A tyrosine sits at the heart of this site, its ring exposed on a strand and flanked by polar loops. It belongs to a peptidase C-terminal archaeal/bacterial domain-containing protein from Acidobacteriota, our target.

Target sequence: MAALLSGGSNAGAAAPGQCRGTDRTVVKRIKFAPGRTTAVVKDTVRLCTAHQYKLKARAEQKMSLHLATGKRTSMTLYTPSGDTLLDGDTDWEGELPETGDYYVHVGTDATARYTLEVTIR

Starting 67-residue minibinder: MELTKKQKKVKELMQKKYSKEIEEATMDLKEMLQELKQMGMDDDFLHQMLAMFKSRIKKVKAAKAAA

Computed backbone of the complex, before any changes:
């Protein structure tokens, strides 16, 4: 049986089978190999779900993010304090403004495989 | 990892509290984060709520732009 999404949008009430954005977060792990500053993870993300990756880093370090994926999948980068450094894209590079746990959320409008690469120098 | 029973209750409360602001795309995400911190919720949960509400606001804005 093919999965069918009901038409229409309604911000006030959830309809069965309707995705109003991220409803669920799945915590994922990413590990740096010994002696490496780049970590890579591959996974599949589904509609209405975000994958959350936590990355410990220090202010003034440089972070590079690359998300290799299809058209409908993107990532959002949050600082420890909740500011947004990247909002729904596949590439980011910059100097980090805070020390603490950074969060990368991968989300999609259609189920897709992705490869996430993270470098912290 | 699934949300705990407490986290699910807090999620429901915040969804109800901010329902109007979400529909109007005027929600203050930093105010919401401060409230969650005062309730003693952990940072992982705070960021999960941030992502959820931000995603919903984006959907509302997209729907209004298409109208």
């Amino acid at each position: 049986m093919a999965a069918l999404l009901s038409g229409g949008s309604n911000a006030g009430a959830a309809a069965p089978g309707q995705c109003r954005g991220t409803d669920r977060t799945v915590v994922k792990r990413i590990k740096f190999a010994p002696g490496r500053t780049t970590a890579v993870v591959k996974d599949t993300v589904r509609l209405c779900t975000a994958h959350q990756y936590k990355l410990k880093a220090r202010a003034e370090q440089k972070m590079s993010l690359h998300l290799a994926t299809g058209k409908r999948t993107s990532m959002t980068l949050y600082t420890p304090s909740g500011d947004t450094l990247l909002d729904g894209d596949t590439d980011w590079e910059g100097e980090l403004p805070e020390t603490g746990d950074y969060y990368v959320h991968v989300g999609t409008d259609a189920t897709a495989r992705y490869t996430l690469e993270v470098t912290i120098r | 990892m699934e949300l705990t029973k407490k986290q699910k209750k807090v999620k429901e409360l915040m969804q109800k509290k901010y329902s109007k602001e979400i529909e109007e795309a005027t929600m203050d995400l930093k105010e919401m984060l401060q409230e969650l911190k005062q309730m003693g919720m952990d940072d992982d949960f705070l960021h999960q709520m941030l992502a959820m509400f931000k995603s919903r606001i984006k959907k509302v804005k997209a729907a209004k732009a298409a109208a």

That tyrosine is target Tyr78, and the binder lays its third helix across it. Every structure and outcome here is a computed prediction, untested by experiment. Each mutant is compared with the parent sequence, the best design so far, and is discarded unless it becomes the new parent. Mutations are always in the binder, on helix 3 unless noted.

## Positions 44 and 51

Problem: Asp44 bonds to target Lys54 and Tyr103, while Ala51 rests on target Tyr78 and His105. Does glutamate in place of Asp44, with isoleucine in place of Ala51, do anything to binding?

Solution: Yes, predicted binding weakens sharply, and no reliable bound structure emerges. Isoleucine's branched shape may fit poorly against those rings, though glutamate could also be responsible.

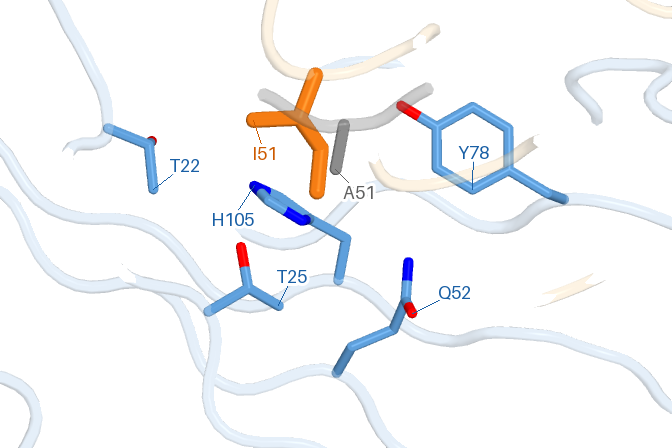
Isoleucine in place of Ala51 near target Tyr78 and His105, with the old side chain gray, the new one orange and target residues blue. Each close-up shows one of several predicted models, with close polar atoms joined by dashes; the text goes by what most predictions agree on, which may be fewer bonds.

## Positions 33 and 43

Problem: Leu33, on helix 2, grazes target Ser81 and Gly82, and Asp43 grazes target Tyr103. What happens with isoleucine in place of Leu33 and serine in place of Asp43?

Solution: Predicted binding improves, and this mutant becomes the parent sequence. Ile33 stays peripheral, while Ser43 and the backbone of binder Asp44 now hydrogen-bond to target Tyr103. A small hydroxyl plausibly suits that spot, although the mutations are not tested separately.

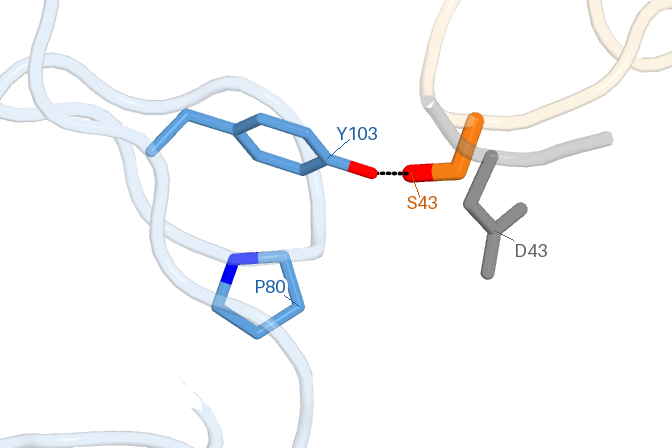
Serine in place of Asp43, near target Pro80 and Tyr103.

## Positions 47 and 52

Problem: His47 nestles against target Tyr78, Pro80 and Tyr103 and hydrogen-bonds to the target's Thr79 backbone. Met52 brushes target Thr22. If I introduce phenylalanine in place of His47 and lysine in place of Met52, does binding go down?

Solution: Yes, it is predicted to drop steeply. Phe47 still meets both tyrosines, but has no ring nitrogen to bond with the backbone, a likely cost. Lys52 makes only glancing contact.

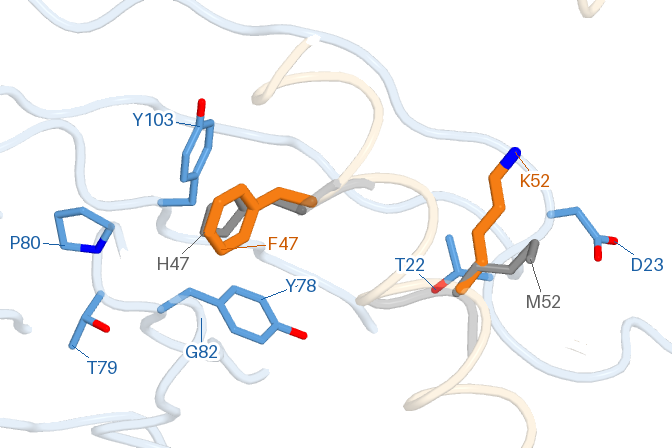
Phenylalanine in place of His47 and lysine in place of Met52, with target Thr22, Tyr78, Thr79 and Tyr103.

## Positions 50 and 59

Problem: Leu50 lies against target Tyr78 and Gly82. Lys59 runs along target Arg20 and Gly21 and pairs with target Asp109. Does arginine in place of Leu50, with glutamine in place of Lys59, change binding?

Solution: Yes, modelled binding is much weaker, with no trustworthy pose. Putting a charge on a packing surface while removing a salt bridge could hurt twice over.

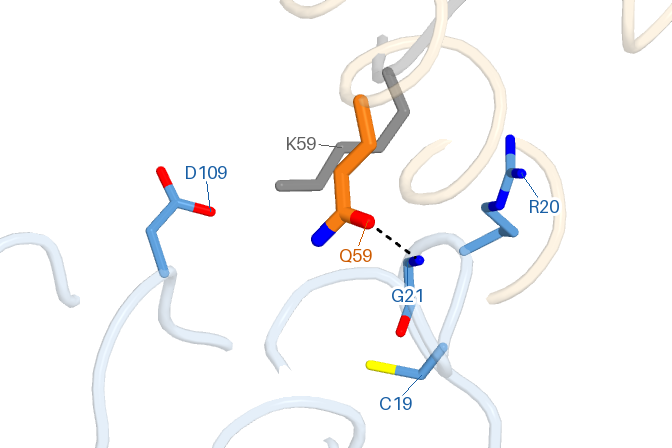
Glutamine in place of Lys59, near target Arg20, Gly21 and Asp109.

## Positions 30 and 48

Problem: Lys30, on helix 2, forms a salt bridge with target Asp83. Gln48 starts out against target Thr25 and Gln52. What happens with tyrosine in place of Lys30 and tryptophan in place of Gln48?

Solution: Binding probably deteriorates badly, and the binder's placement becomes uncertain. Tyrosine cannot supply the positive charge, and tryptophan may be too bulky for its spot.

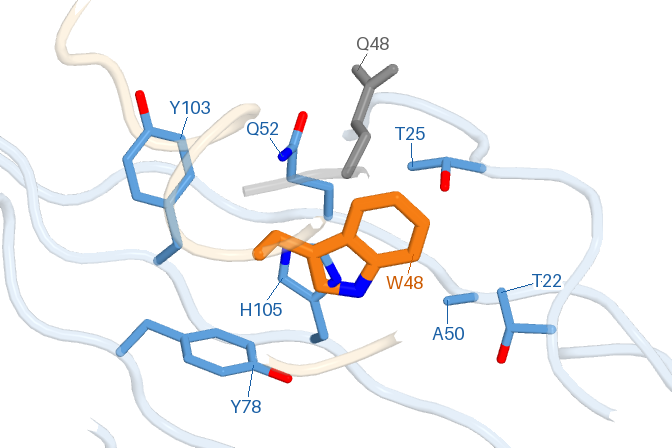
Tryptophan in place of Gln48, overlaid on the parent pose near target Thr25 and Gln52.

## Positions 54 and 55

Problem: Binder Lys54 lies on target Tyr78 and pairs with target Asp87. Ser55 hugs target Gly21 and hydrogen-bonds to target Thr22. With histidine in place of Lys54 and proline in place of Ser55, does binding go down?

Solution: Yes, the prediction falls. His54 hydrogen-bonds to target Tyr78 and Asp87, but Pro55 hardly reaches the target, and binder Lys59 loses its packing. Proline, which lacks a hydroxyl and disrupts helices, is the likelier culprit.

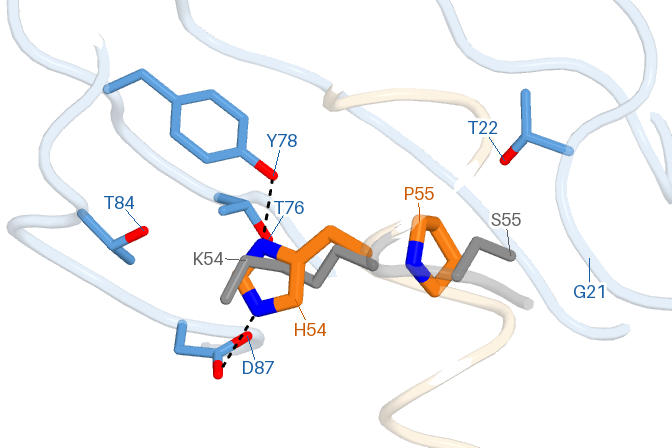
Histidine in place of Lys54 and proline in place of Ser55, with target Thr22, Tyr78 and Asp87.

## Positions 44 and 56

Problem: Asp44's side chain bonds to target Lys54 and Tyr103, and Arg56 now rests against target Arg20. Does serine in place of Asp44, with tyrosine in place of Arg56, affect binding?

Solution: Yes, predicted binding strengthens, giving a new parent sequence. Ser44 gives up the salt bridge but hydrogen-bonds to target Gln52 and packs against target Tyr103. Tyr56 covers target Arg20 and Gly21 and bonds to target Asp23. Relieving the repulsion between two arginines probably contributes.

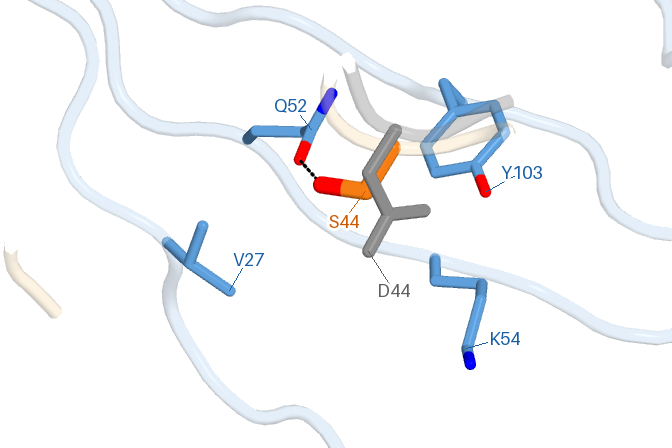
Serine in place of Asp44, near target Gln52, Lys54 and Tyr103.

## Positions 50 and 56

Problem: Leu50 touches target Tyr78 and Gly82, and Tyr56 spans target Arg20, Gly21 and Asp23. What happens with lysine in place of Leu50 and tryptophan in place of Tyr56?

Solution: Expected binding is far poorer, and no dependable complex forms. As with arginine, a charge at position 50 may be unwelcome, and tryptophan lacks tyrosine's hydroxyl.

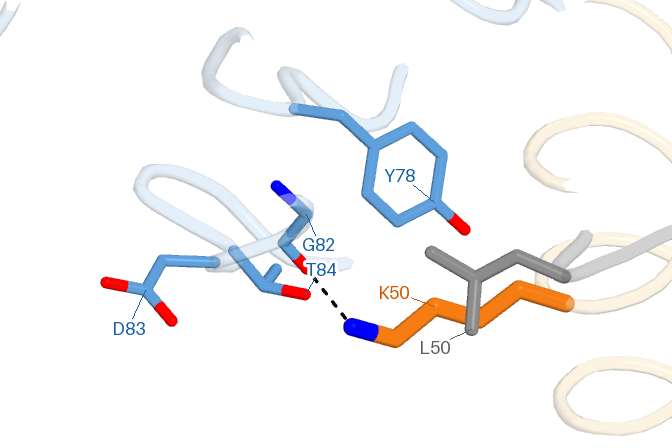
Lysine in place of Leu50, near target Tyr78 and Gly82.

## Positions 44, 51 and 56

Problem: Ser44 bonds to target Gln52, Ala51 meets target Tyr78 and His105, and Tyr56 bonds to target Asp23. If I introduce leucine in place of both Ser44 and Ala51, plus asparagine in place of Tyr56, does binding go down?

Solution: Yes, it plunges in the prediction, leaving the pose unresolved. The leucines cannot hydrogen-bond through their side chains and asparagine has no ring to pack, so several explanations are possible.

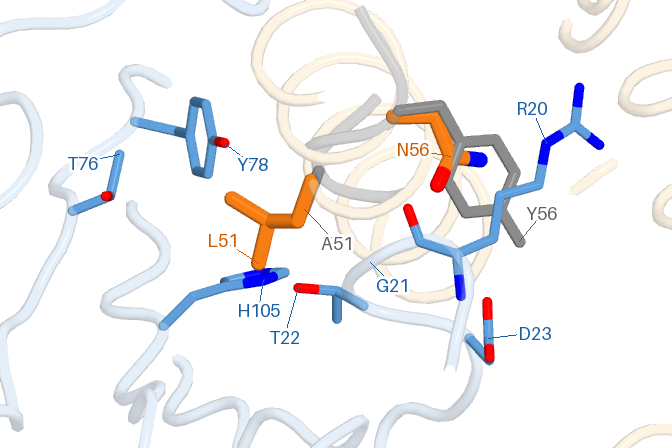
Leucine in place of Ala51 and asparagine in place of Tyr56, overlaid on the parent pose near target Arg20, Asp23 and Tyr78.

## Positions 11 and 56

Problem: Lys11, on helix 1, bonds to the backbone of target Asp23, a residue Tyr56 also bonds to. Does arginine in place of Lys11, with phenylalanine in place of Tyr56, matter?

Solution: Yes, computed binding weakens greatly, with no convincing pose. Phenylalanine removes only a hydroxyl, which suggests that group matters, but the bulkier arginine could equally be at fault.

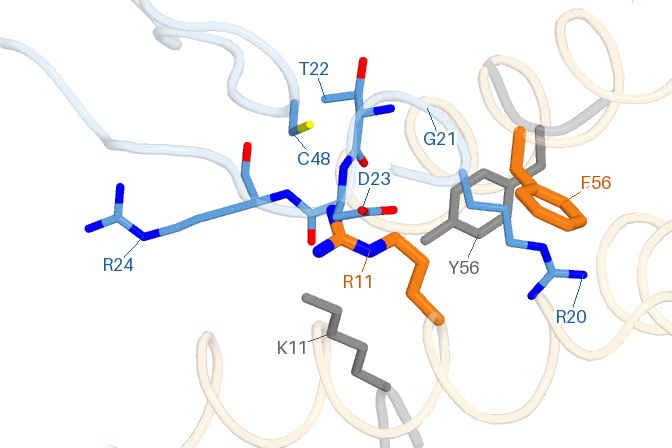
Phenylalanine in place of Tyr56 and arginine in place of Lys11, overlaid on the parent pose near target Arg20 and Asp23.

## Positions 50 and 56 again

Problem: Leu50 sits on target Tyr78 and Gly82, and Tyr56 on target Arg20, Gly21 and Asp23. What happens with methionine in place of Leu50 and glutamine in place of Tyr56?

Solution: Binding probably deteriorates a great deal. Met50 keeps leucine's partners, but Gln56 retains only target Arg20, and binder Lys54 slips off target Tyr78. The lost tyrosine contacts may explain much of this.

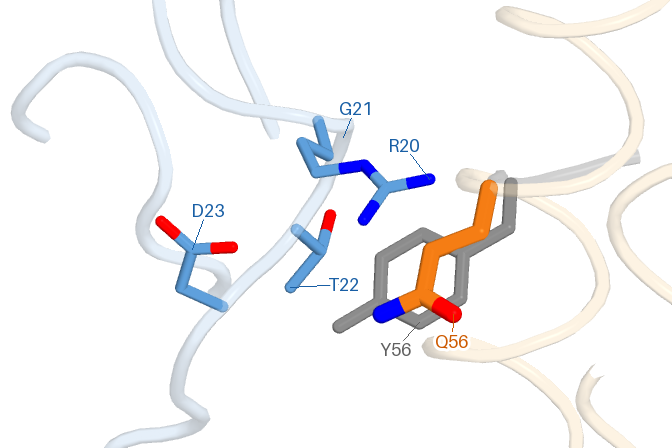
Glutamine in place of Tyr56, near target Arg20, Gly21 and Asp23.

## Positions 1, 43 and 44

Problem: Met1, at the binder's tip, touches target Val27. Ser43 and Ser44 hydrogen-bond to target Tyr103 and Gln52. With leucine in place of all three, does binding go down?

Solution: Yes, a large drop is predicted, and the docking is unreliable. This polar patch likely prefers small hydroxyls to larger, greasy side chains.

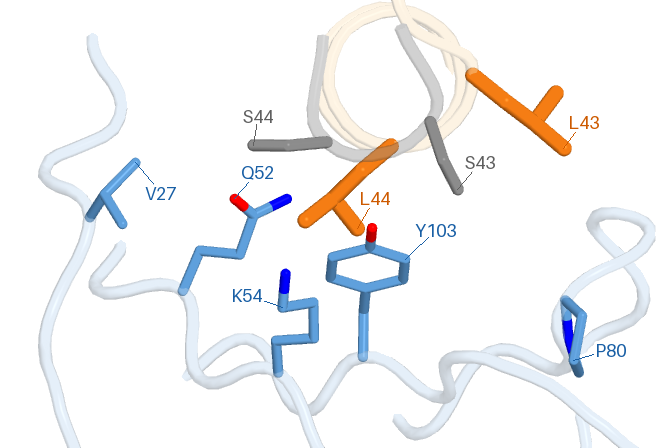
Leucine in place of Ser43 and Ser44, overlaid on the parent pose near target Gln52 and Tyr103.

## Positions 43 and 48

Problem: Ser43 bonds to target Tyr103, and Gln48 leans on target Thr25. Does aspartate in place of Ser43, with tyrosine in place of Gln48, do anything?

Solution: Yes, predicted binding is much weaker, without a settled pose. Aspartate made little contact here in the starting design, and another ring at position 48 may crowd the target.

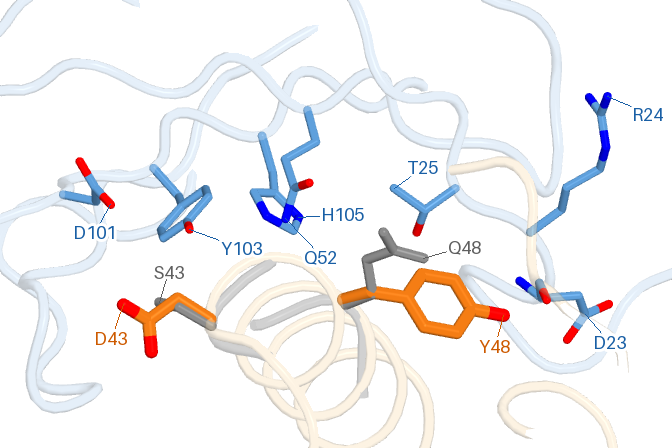
Tyrosine in place of Gln48 and aspartate in place of Ser43, overlaid on the parent pose near target Thr25 and Tyr103.

## Positions 37, 51 and 54

Problem: Lys37, on helix 2, has no consistent partner. Ala51 touches target Tyr78 and His105, and binder Lys54 contacts target Tyr78, Thr84 and Asp87. What happens with arginine in place of Lys37 and histidine in place of both Ala51 and Lys54?

Solution: Binding probably improves, and this becomes the parent sequence. Arg37 bonds to the target's Pro80 backbone. His51 extends its packing to target Thr22 and Thr76, both histidines hydrogen-bond to target Tyr78, and His54 also bonds to target Asp87. Flat, polar rings may suit this surface, though all three mutations share the credit.

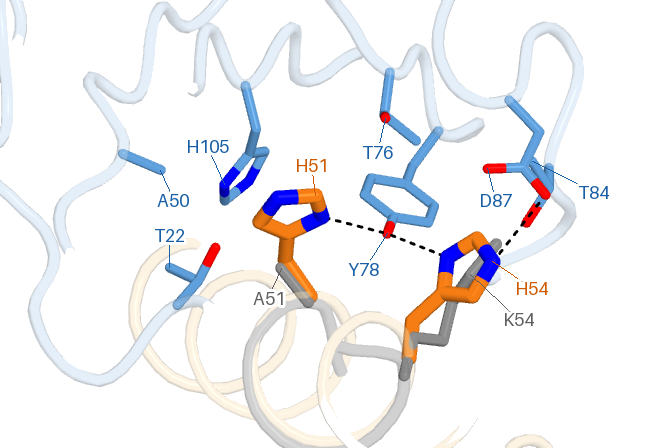
Histidine in place of Ala51 and Lys54, around target Thr76, Tyr78, Asp87 and His105.

## Positions 1, 48 and 56

Problem: Met1 skims target Val27, Gln48 meets target Thr25, and Tyr56 bonds to target Asp23. If I introduce phenylalanine in place of both Met1 and Gln48, plus valine in place of Tyr56, does binding go down?

Solution: Yes, modelled binding falls heavily, and no clear pose remains. Crowding at position 48 and losing tyrosine's reach are both plausible causes.

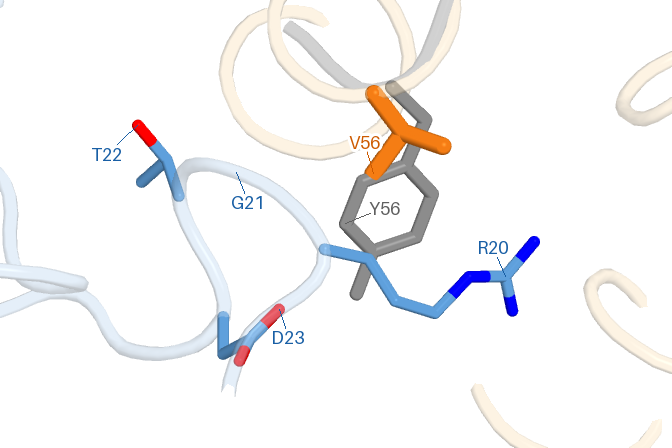
Valine in place of Tyr56, overlaid on the parent pose near target Arg20, Gly21 and Asp23.

## Positions 52 and 55

Problem: Met52 brushes target Thr22, while Ser55 fits against target Gly21 and bonds to the target's Thr22 backbone. Does tyrosine in place of Met52, with asparagine in place of Ser55, alter binding?

Solution: Yes, it is predicted to weaken. Tyr52 hardly engages. Asn55 bonds to target Thr22 but loses serine's close packing, and binder Lys11 and Tyr56 both release target Asp23. The larger side chains may nudge this loop away.

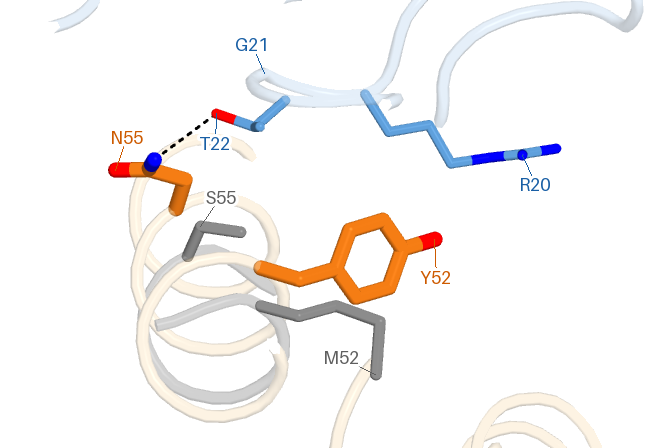
Asparagine in place of Ser55 and tyrosine in place of Met52, near target Arg20, Gly21 and Thr22.

## Positions 47 and 59

Problem: His47 sits among target Tyr78, Pro80 and Tyr103, bonded to the target's Thr79 backbone. Lys59 lines target Arg20 and Gly21 and bonds to the target's Cys19 backbone. What happens with arginine in place of His47 and asparagine in place of Lys59?

Solution: Expected binding deteriorates severely, with no credible placement. Arginine may not fit histidine's niche, and asparagine is perhaps too short to replace lysine.

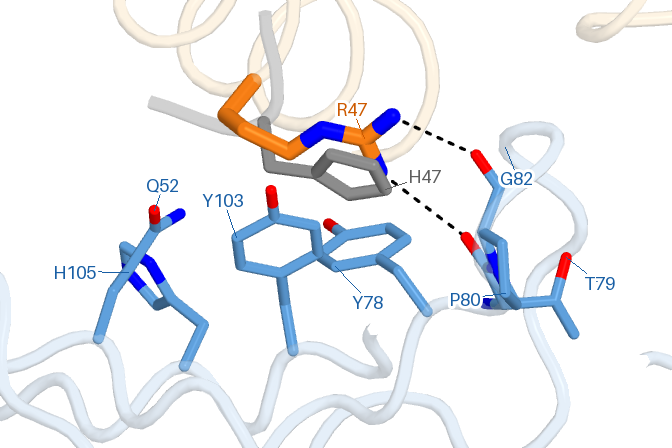
Arginine in place of His47, near target Tyr78, Thr79, Pro80 and Tyr103.

## Positions 37 and 48

Problem: Arg37 bonds to the target's Pro80 backbone, and Gln48 rests on target Thr25. With valine in place of Arg37 and glycine in place of Gln48, does binding go down?

Solution: Yes, predicted binding drops a long way. Both new residues only skim the target, and binder Ser44 loses its side-chain bond to target Gln52. Valine cannot replace arginine's hydrogen bond, and glycine may loosen the helix.

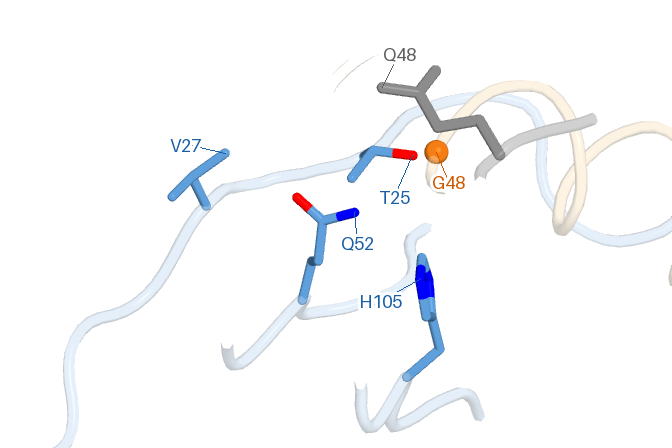
Glycine in place of Gln48, near target Thr25, Gln52 and His105.

## Positions 44 and 50

Problem: Ser44 hydrogen-bonds to target Gln52 and Tyr103, and Leu50 covers target Tyr78 and Gly82. Does leucine in place of Ser44, with methionine in place of Leu50, affect binding?

Solution: Yes, computed binding weakens. Met50 keeps the same partners, while Leu44 packs against target Gln52 and Tyr103 but retains only its backbone bond to Gln52. Binder Gln48 gains a bond to that same glutamine, so the contacts do not fully explain the decline.

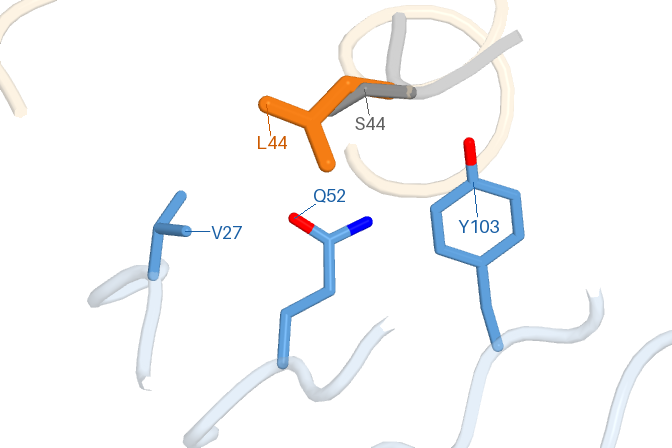
Leucine in place of Ser44, near target Val27, Gln52 and Tyr103.

## What this target wants

The best design carries Ile33, Arg37, Ser43, Ser44, His51, His54 and Tyr56. It is predicted to bind far better than the start, with a confidently modelled interface.

Final sequence: MELTKKQKKVKELMQKKYSKEIEEATMDLKEMIQELRQMGMDSSFLHQMLHMFHSYIKKVKAAKAAA

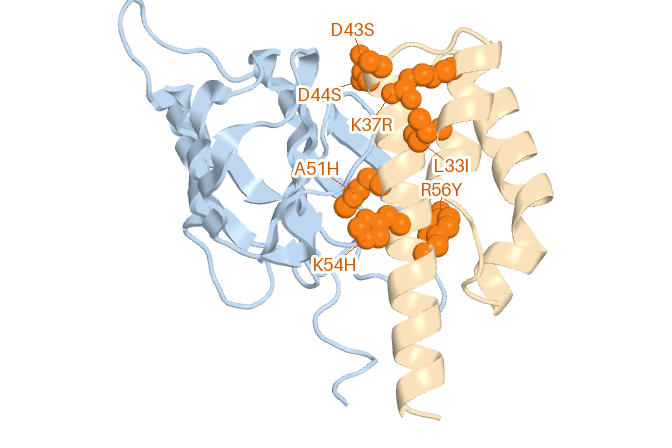
The final complex, with the target pale blue, the binder pale orange and side chains that differ from the start as orange spheres.

The predictions favor surrounding target Tyr78 with rings that both pack and hydrogen-bond, namely binder histidines at 47, 51 and 54, alongside a hydrophobic Leu50. They favor small hydroxyls where the helix runs close: binder Ser43 and Ser44 by target Tyr103 and Gln52, and binder Ser55 by target Thr22. Binder Tyr56 offers a ring to target Arg20 and a hydrogen bond to target Asp23, while binder Gln48 provides a medium-sized contact with target Thr25. Around the rim, long positive side chains at binder positions 11, 30, 37, 58 and 59 reach the target's backbone and aspartates.

Because mutations always come in groups, the warnings are inferences. The predictions disfavor leucine at binder positions 43 and 44, aromatics or glycine at 48, positive charge at 50, leucine or isoleucine at 51, proline or asparagine at 55, and replacing His47 or Tyr56.